Engineer: The target is a thioredoxin-like protein from Flavobacterium.

Target sequence: MKNMTLVLLFVATMPGYSQTWKTNLKDAFKEASVSGKEVLLFFSVSETCETCDQLEEKVFKSPAFRDFASENYILVKQDFNSGKSDNMEENLLIVEKYNKDGFFPLVVVINKNTKVLGQIGVYKNESPSEYVAKLQSFSKT

Starting nanobody: QVQLQESGGGLVQAGGSLRLSCAASGNIFSLRTAGWYRQAPGKEREFVAAIFGGGITQYADSVKGRFTISRDNAKNTVYLQMNSLKPEDTAVYYCASFATLYWGQGTQVTVSS

Co-folded model of the target and the binder:
Amino acid sequence: MKNMTLVLLFVATMPGYSQTWKTNLKDAFKEASVSGKEVLLFFSVSETCETCDQLEEKVFKSPAFRDFASENYILVKQDFNSGKSDNMEENLLIVEKYNKDGFFPLVVVINKNTKVLGQIGVYKNESPSEYVAKLQSFSKT
Amino acid sequence: QVQLQESGGGLVQAGGSLRLSCAASGNIFSLRTAGWYRQAPGKEREFVAAIFGGGITQYADSVKGRFTISRDNAKNTVYLQMNSLKPEDTAVYYCASFATLYWGQGTQVTVSS
Repeated sequence: MKNMTLVLLFVATMPGYSQTWKTNLKDAFKEASVSGKEVLLFFSVSETCETCDQLEEKVFKSPAFRDFASENYILVKQDFNSGKSDNMEENLLIVEKYNKDGFFPLVVVINKNTKVLGQIGVYKNESPSEYVAKLQSFSKT
Repeated sequence: QVQLQESGGGLVQAGGSLRLSCAASGNIFSLRTAGWYRQAPGKEREFVAAIFGGGITQYADSVKGRFTISRDNAKNTVYLQMNSLKPEDTAVYYCASFATLYWGQGTQVTVSS
């Protein structure tokens, strides 16, 4: 008679899709080139721009966005929070290239060849799924 | 070509004020990011202030609360109001246009103790 041994499996559940937001756009394009993912570039002024903070809390921290983004994007946040001035010259040049009107928030989707596929400006309190649907529409081309 | 002309520098006592101006040809400041940098002798150029096209401003921590960047679109001019000046603010101040990567020739600010 073969005995069935009850094995208590301790499944160490690791956080499955921890989101990492880069601050270096050049590194993001390098990773996008290797992975075939697109770059999502988020321009923010944390703690000054209320709608920037709301977009982050309501959408970017949601499971729906995290699941979608983990498969599709290298995430970059350019945060002009007061008191963070390292690489300010480079960051101002990035604003001139991808946010030349200088409004916040702005979300820009860029392919691995640095072509802008689309952008979303003002946050209109969309649900996470509504926001993801807007992002998905950029990648159909 | 775009040319940038800084003015308003000079010698001032500690605690005093100066207003720098940066006038540009063309309409680059009304829709674009502009800024001020400074360089003291023997030091690398450092960020002072910037103004975005939408009007949001940024400041280095060392000048926050004392300096104010502003723009007059009708005059195509960017300003730096410098209050409560300290000897450590002594530097050549440069205006920059980030649309064109042009820098001005600089204006000397000297703050005596």

Structures, and every verdict on whether binding rises, falls or holds, are computed rather than measured.

Numbering sequentially along each chain, what happens with R32K in the nanobody's CDR1 and F52Y in CDR2?

Analyst: This mutant underperforms badly in silico, with no reliable pose. In the parent sequence, Arg32 forms a salt bridge with the target's Glu96, and Phe52 sits against its Phe80, Leu92, Val95 and Phe104. Tyrosine's hydroxyl may not suit that oily patch, but either substitution could be responsible.

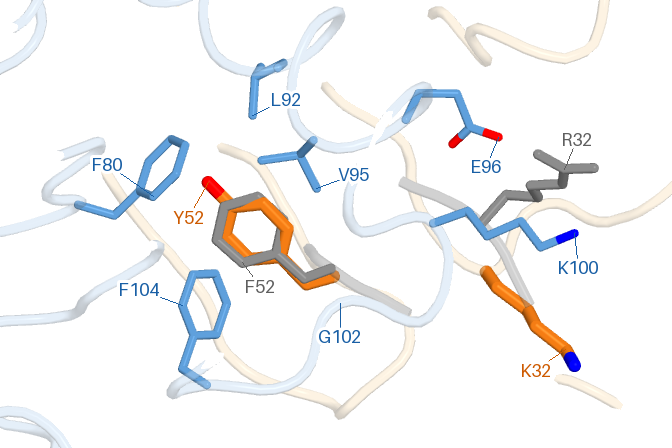
R32K and F52Y laid onto the earlier pose near Glu96, Phe80 and Phe104, with old side chains gray, new ones orange and target residues blue. Only one of the repeated predictions is pictured each time, with dashes for its possible hydrogen bonds; the discussion ignores those that don't recur across predictions.

Engineer: What about F52W with G54R, both in CDR2?

Analyst: The pair is computed to be highly unfavorable, and its placement is uncertain. The binder's Gly54 normally makes backbone hydrogen bonds with the target's loop residues Asp101 and Gly102. A long arginine could crowd that approach, and tryptophan adds bulk nearby.

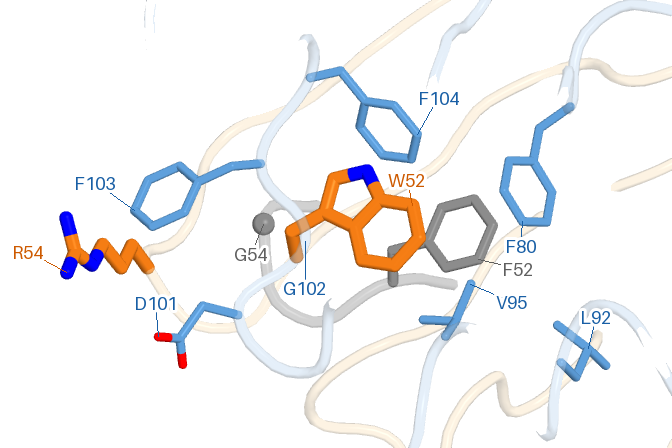
F52W and G54R near the target's Phe80, Asp101, Gly102 and Phe104.

Engineer: And F52L together with L101D in CDR3?

Analyst: The modelled interface deteriorates. Leu52 keeps the target's Val95 and Phe104 but no longer reaches Phe80 or Leu92. The binder's Asp101 gives up the contact that leucine makes with the target's Leu93. Both substitutions reduce hydrophobic coverage, which plausibly explains the decline.

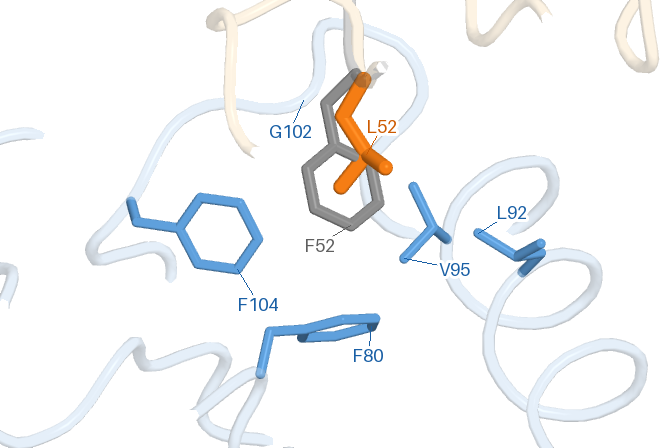
F52L beside the target's Phe80, Leu92, Val95 and Phe104.

Engineer: Suppose F52W is paired with F98L in CDR3.

Analyst: That mutant underperforms in silico. The binder shifts, with Trp52 gaining the target's Gly102 but losing Leu92. Whereas Phe98 covers both Leu92 and Leu93 on the target helix, Leu98 holds only Leu92. The binder's Arg32 also loses its salt bridge, and new contacts along CDR2 apparently fail to compensate.

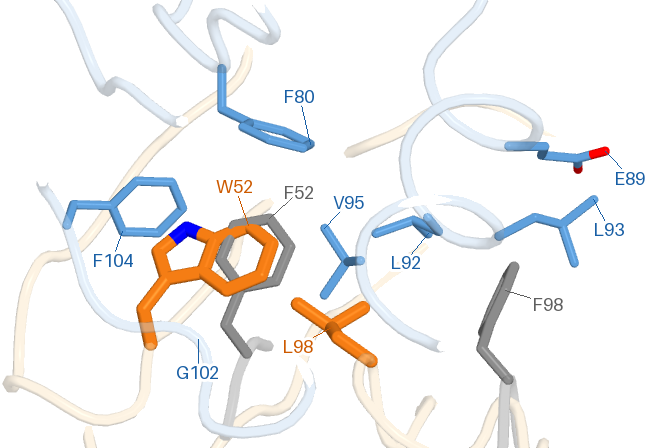
F52W and F98L with the target's Phe80, Leu92, Leu93 and Phe104.

Engineer: How does Q58F in CDR2 fare alone?

Analyst: The modelled interface improves, and this becomes the parent sequence. Gln58 touches the target's Phe80 and hydrogen-bonds to its backbone. Phenylalanine forfeits that bond but lies along Phe80, Asn81, Ser82, Gly83 and Met88. The binder's framework Asp61 also gains hydrogen bonds to Ser82 and the Gly83 backbone. A broad, flat ring seems to suit this surface better than an amide.

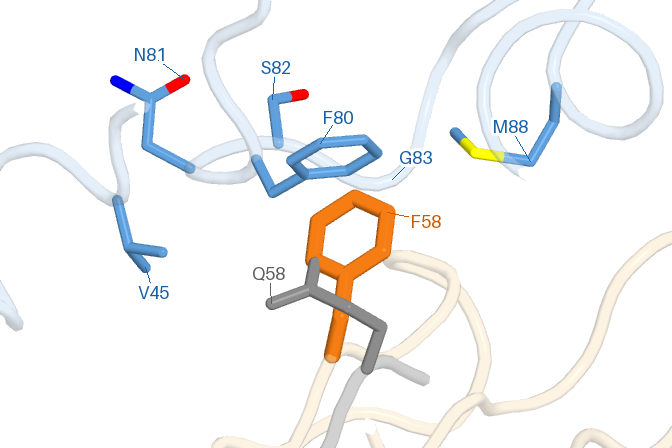
Q58F beside the target's Phe80, Asn81, Ser82, Gly83 and Met88.

Engineer: On that parent, what do G54N and the CDR3 substitution A99H do?

Analyst: They underperform severely in silico, leaving no dependable pose. Both enlarge small residues: Gly54 lies against the target's Asp101 and Gly102, while Ala99 just grazes Glu96. Crowding is possible at either site.

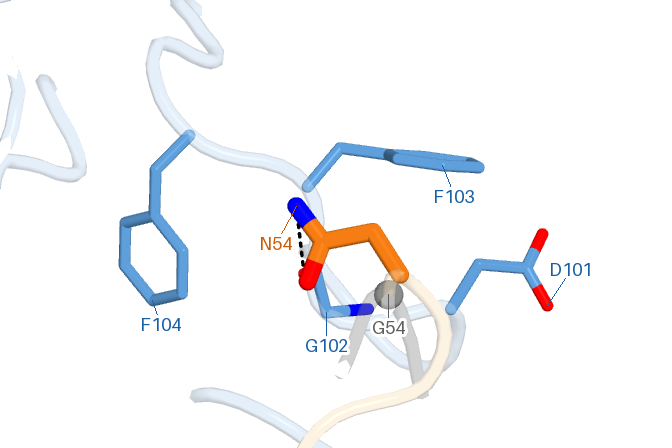
G54N near the target's Asp101, Gly102, Phe103 and Phe104.

Engineer: What does F98A do by itself?

Analyst: It is computed to be strongly unfavorable, and the binder has no convincing placement. In this parent, Phe98 spans the target's Glu89, Leu92 and Leu93. A methyl group cannot cover that stretch of helix, which suggests that the ring is an anchor.

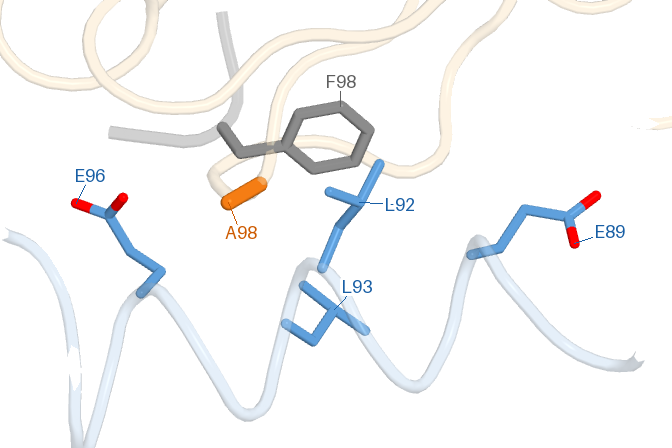
F98A facing the target's Glu89, Leu92, Leu93 and Glu96.

Engineer: And F98L combined with T33V in CDR1?

Analyst: The modelled interface deteriorates sharply, with no trustworthy pose to inspect. Thr33 only brushes the target's Val95 and Glu96 here, and valine replaces its hydroxyl with a methyl. Losing the ring at binder position 98 could again be costly, though its share is not isolated.

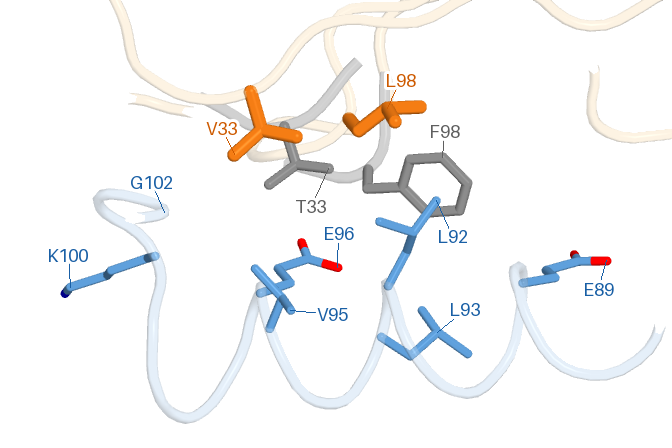
T33V and F98L near the target's Leu92, Leu93, Val95 and Glu96.

Engineer: What comes of L31Y in CDR1 with G54L?

Analyst: This mutant underperforms by a wide margin in silico. Leu31 skims the target's Lys100, whereas Tyr31 finds no stable partner. Leu54 touches the target's Phe103, but the backbone hydrogen bonds to Asp101 and Gly102 disappear, and the binder's Phe58 loses Ser82. That pairing with the loop may be worth more than an extra hydrophobic contact.

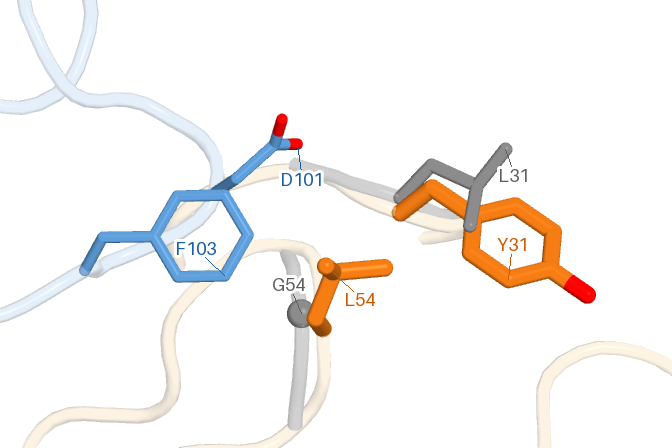
L31Y and G54L, with the old binder laid onto the new pose and the target's Asp101 and Phe103 drawn.

Engineer: How about L31F with Y59P in CDR2?

Analyst: The combination is computed to be favorable, so both enter the parent sequence. Phe31 is as marginal to the target's Lys100 as leucine, and Pro59 drops tyrosine's faint contact with Gly83. Elsewhere the binder's Thr33 gains Leu92, while Phe52 loses Gly102. These contacts do little to explain the improvement.

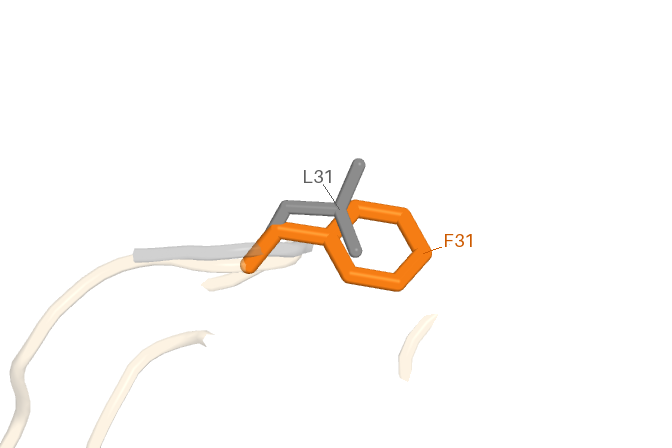
L31F, with no target residue close enough to be drawn.

Engineer: What is predicted for T33I with F52G?

Analyst: A steep deterioration of the modelled interface, with the pose in doubt. Thr33 now rests on the target's Leu92 and Glu96, hydrogen-bonding to Glu96 through both backbone and side chain. Isoleucine lacks the hydroxyl, and glycine removes the ring that covers the patch around the target's Phe80 and Phe104. Either loss could matter.

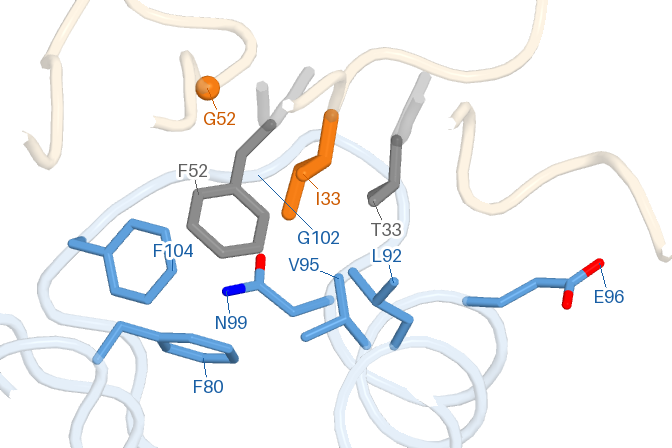
T33I and F52G near the target's Phe80, Leu92, Glu96 and Phe104.

Engineer: And G54S with L101E?

Analyst: This mutant outperforms the parent sequence in silico and replaces it. Ser54 retains the backbone bond to the target's Asp101, hydrogen-bonds to the Gly102 backbone, and nestles against Gly102 and Phe103. Serine may be small enough to add contact without displacing the loop. The binder's Glu101 still touches Leu93, perhaps because it reaches farther than aspartate. Its Phe52 also regains Gly102, and its Trp103 meets Glu89. Neither substitution can take sole credit.

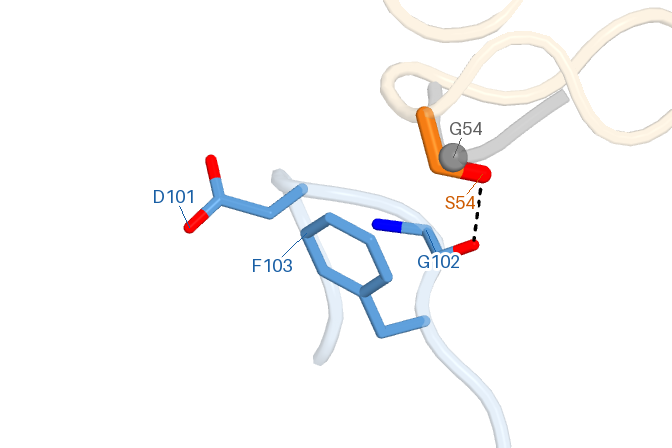
G54S beside the target's Asp101, Gly102 and Phe103.

Engineer: What does F98A do in this background?

Analyst: It again underperforms heavily in silico. Phe98 contacts the target's Glu89, Leu92, Leu93 and Glu96, but alanine keeps only Leu92. The binder's Thr33 also loses its hydrogen bonds to Glu96, and framework Tyr37 loses its bond to the Glu89 backbone. The ring appears to help seat its polar neighbors.

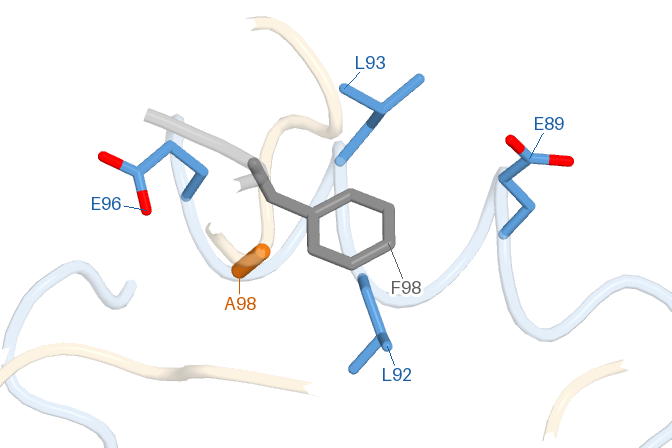
F98A opposite the target's Glu89, Leu92, Leu93 and Glu96.

Engineer: What about A34S in CDR1 with A99V?

Analyst: Together they are computed to be unfavorable. Binder position 34 makes no lasting target contact with either side chain. Ala99 rests on the target's Glu96, while Val99 touches Glu89 and Leu93 and hydrogen-bonds to Glu96 through its backbone. The binder's Thr100 gains contacts too, but Arg32 loses its Glu96 salt bridge and Thr33 leaves Leu92. New CDR3 contacts seem to come at CDR1's expense.

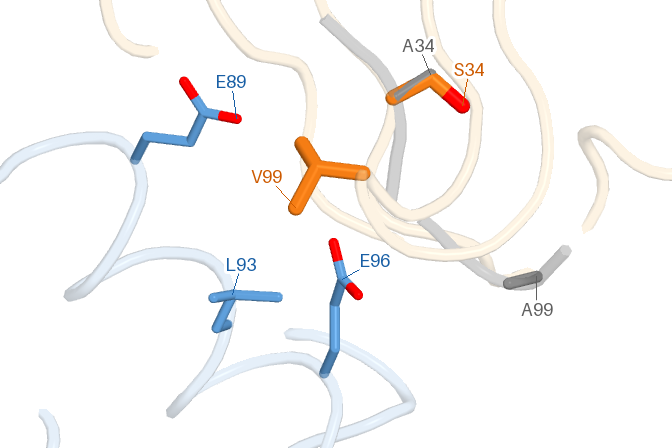
A34S and A99V, with the old binder laid onto the new pose and the target's Glu89, Leu93 and Glu96 drawn.

Engineer: And when A99V accompanies F98A?

Analyst: The modelled interface deteriorates greatly. Ala98 keeps the target's Leu92 and Glu96 but loses Glu89 and Leu93, and Val99 touches only Glu96, as alanine does. The binder's Tyr37 loses its hydrogen bond, and its Glu101 leaves Leu93. Extra bulk next door does not appear to replace the ring.

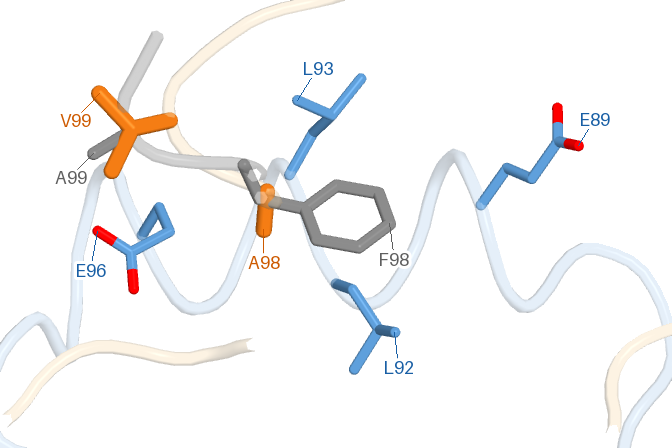
F98A and A99V against the target's Glu89, Leu92, Leu93 and Glu96.

Engineer: What does A34S do alone?

Analyst: It performs about the same in silico, and the parent sequence stays. Neither alanine nor serine engages the target steadily. This points to A99V as the likelier cause of the decline when the two are combined.

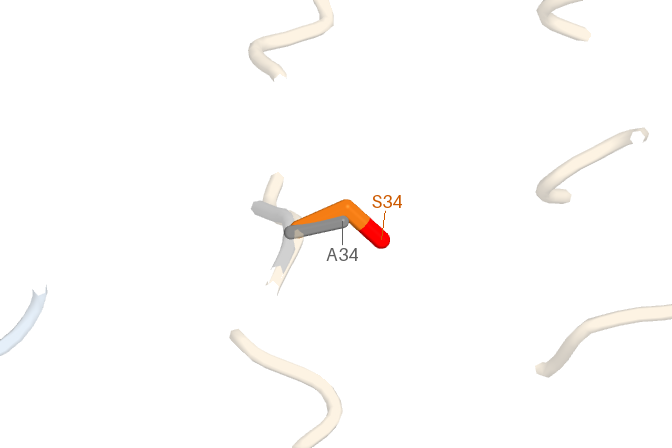
A34S, with no target residue near enough to be drawn.

Engineer: Which design is best overall?

Analyst: The one carrying L31F, G54S, Q58F, Y59P and L101E. It far outperforms the starting nanobody in silico, and its interface is predicted with confidence.

Final sequence: QVQLQESGGGLVQAGGSLRLSCAASGNIFSFRTAGWYRQAPGKEREFVAAIFGSGITFPADSVKGRFTISRDNAKNTVYLQMNSLKPEDTAVYYCASFATEYWGQGTQVTVSS

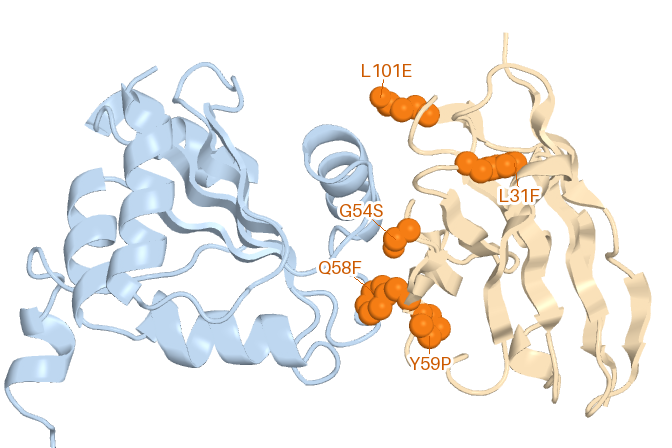
The whole final complex, with the target pale blue, the binder pale orange and side chains that differ from the start as orange spheres.

Engineer: So what does this target want from a binder?

Analyst: The predictions favor phenylalanine at binder positions 98, 52 and 58. Phe98 covers the target helix around Leu92 and Leu93, Phe52 occupies the patch formed by Phe80, Leu92, Val95 and Phe104, and Phe58 lies between the Phe80 loop and Met88. Single substitutions support positions 58 and 98, while the case for 52 rests on paired ones.

Around those rings, the favored design meets the helix's acidic residues with charged and hydrogen-bonding groups: Arg32 and Thr33 for the target's Glu96, and framework Arg45 and Tyr37 for its Glu89. A small serine or glycine at binder position 54 preserves backbone pairing with the target's Asp101 loop, and alanine suits position 99.

The predictions argue most clearly against cutting Phe98 down to alanine. With less certainty, they disfavor replacing Phe52, putting anything larger than serine at 54, enlarging Ala99, or gaining contacts at the cost of the Glu96 salt bridge.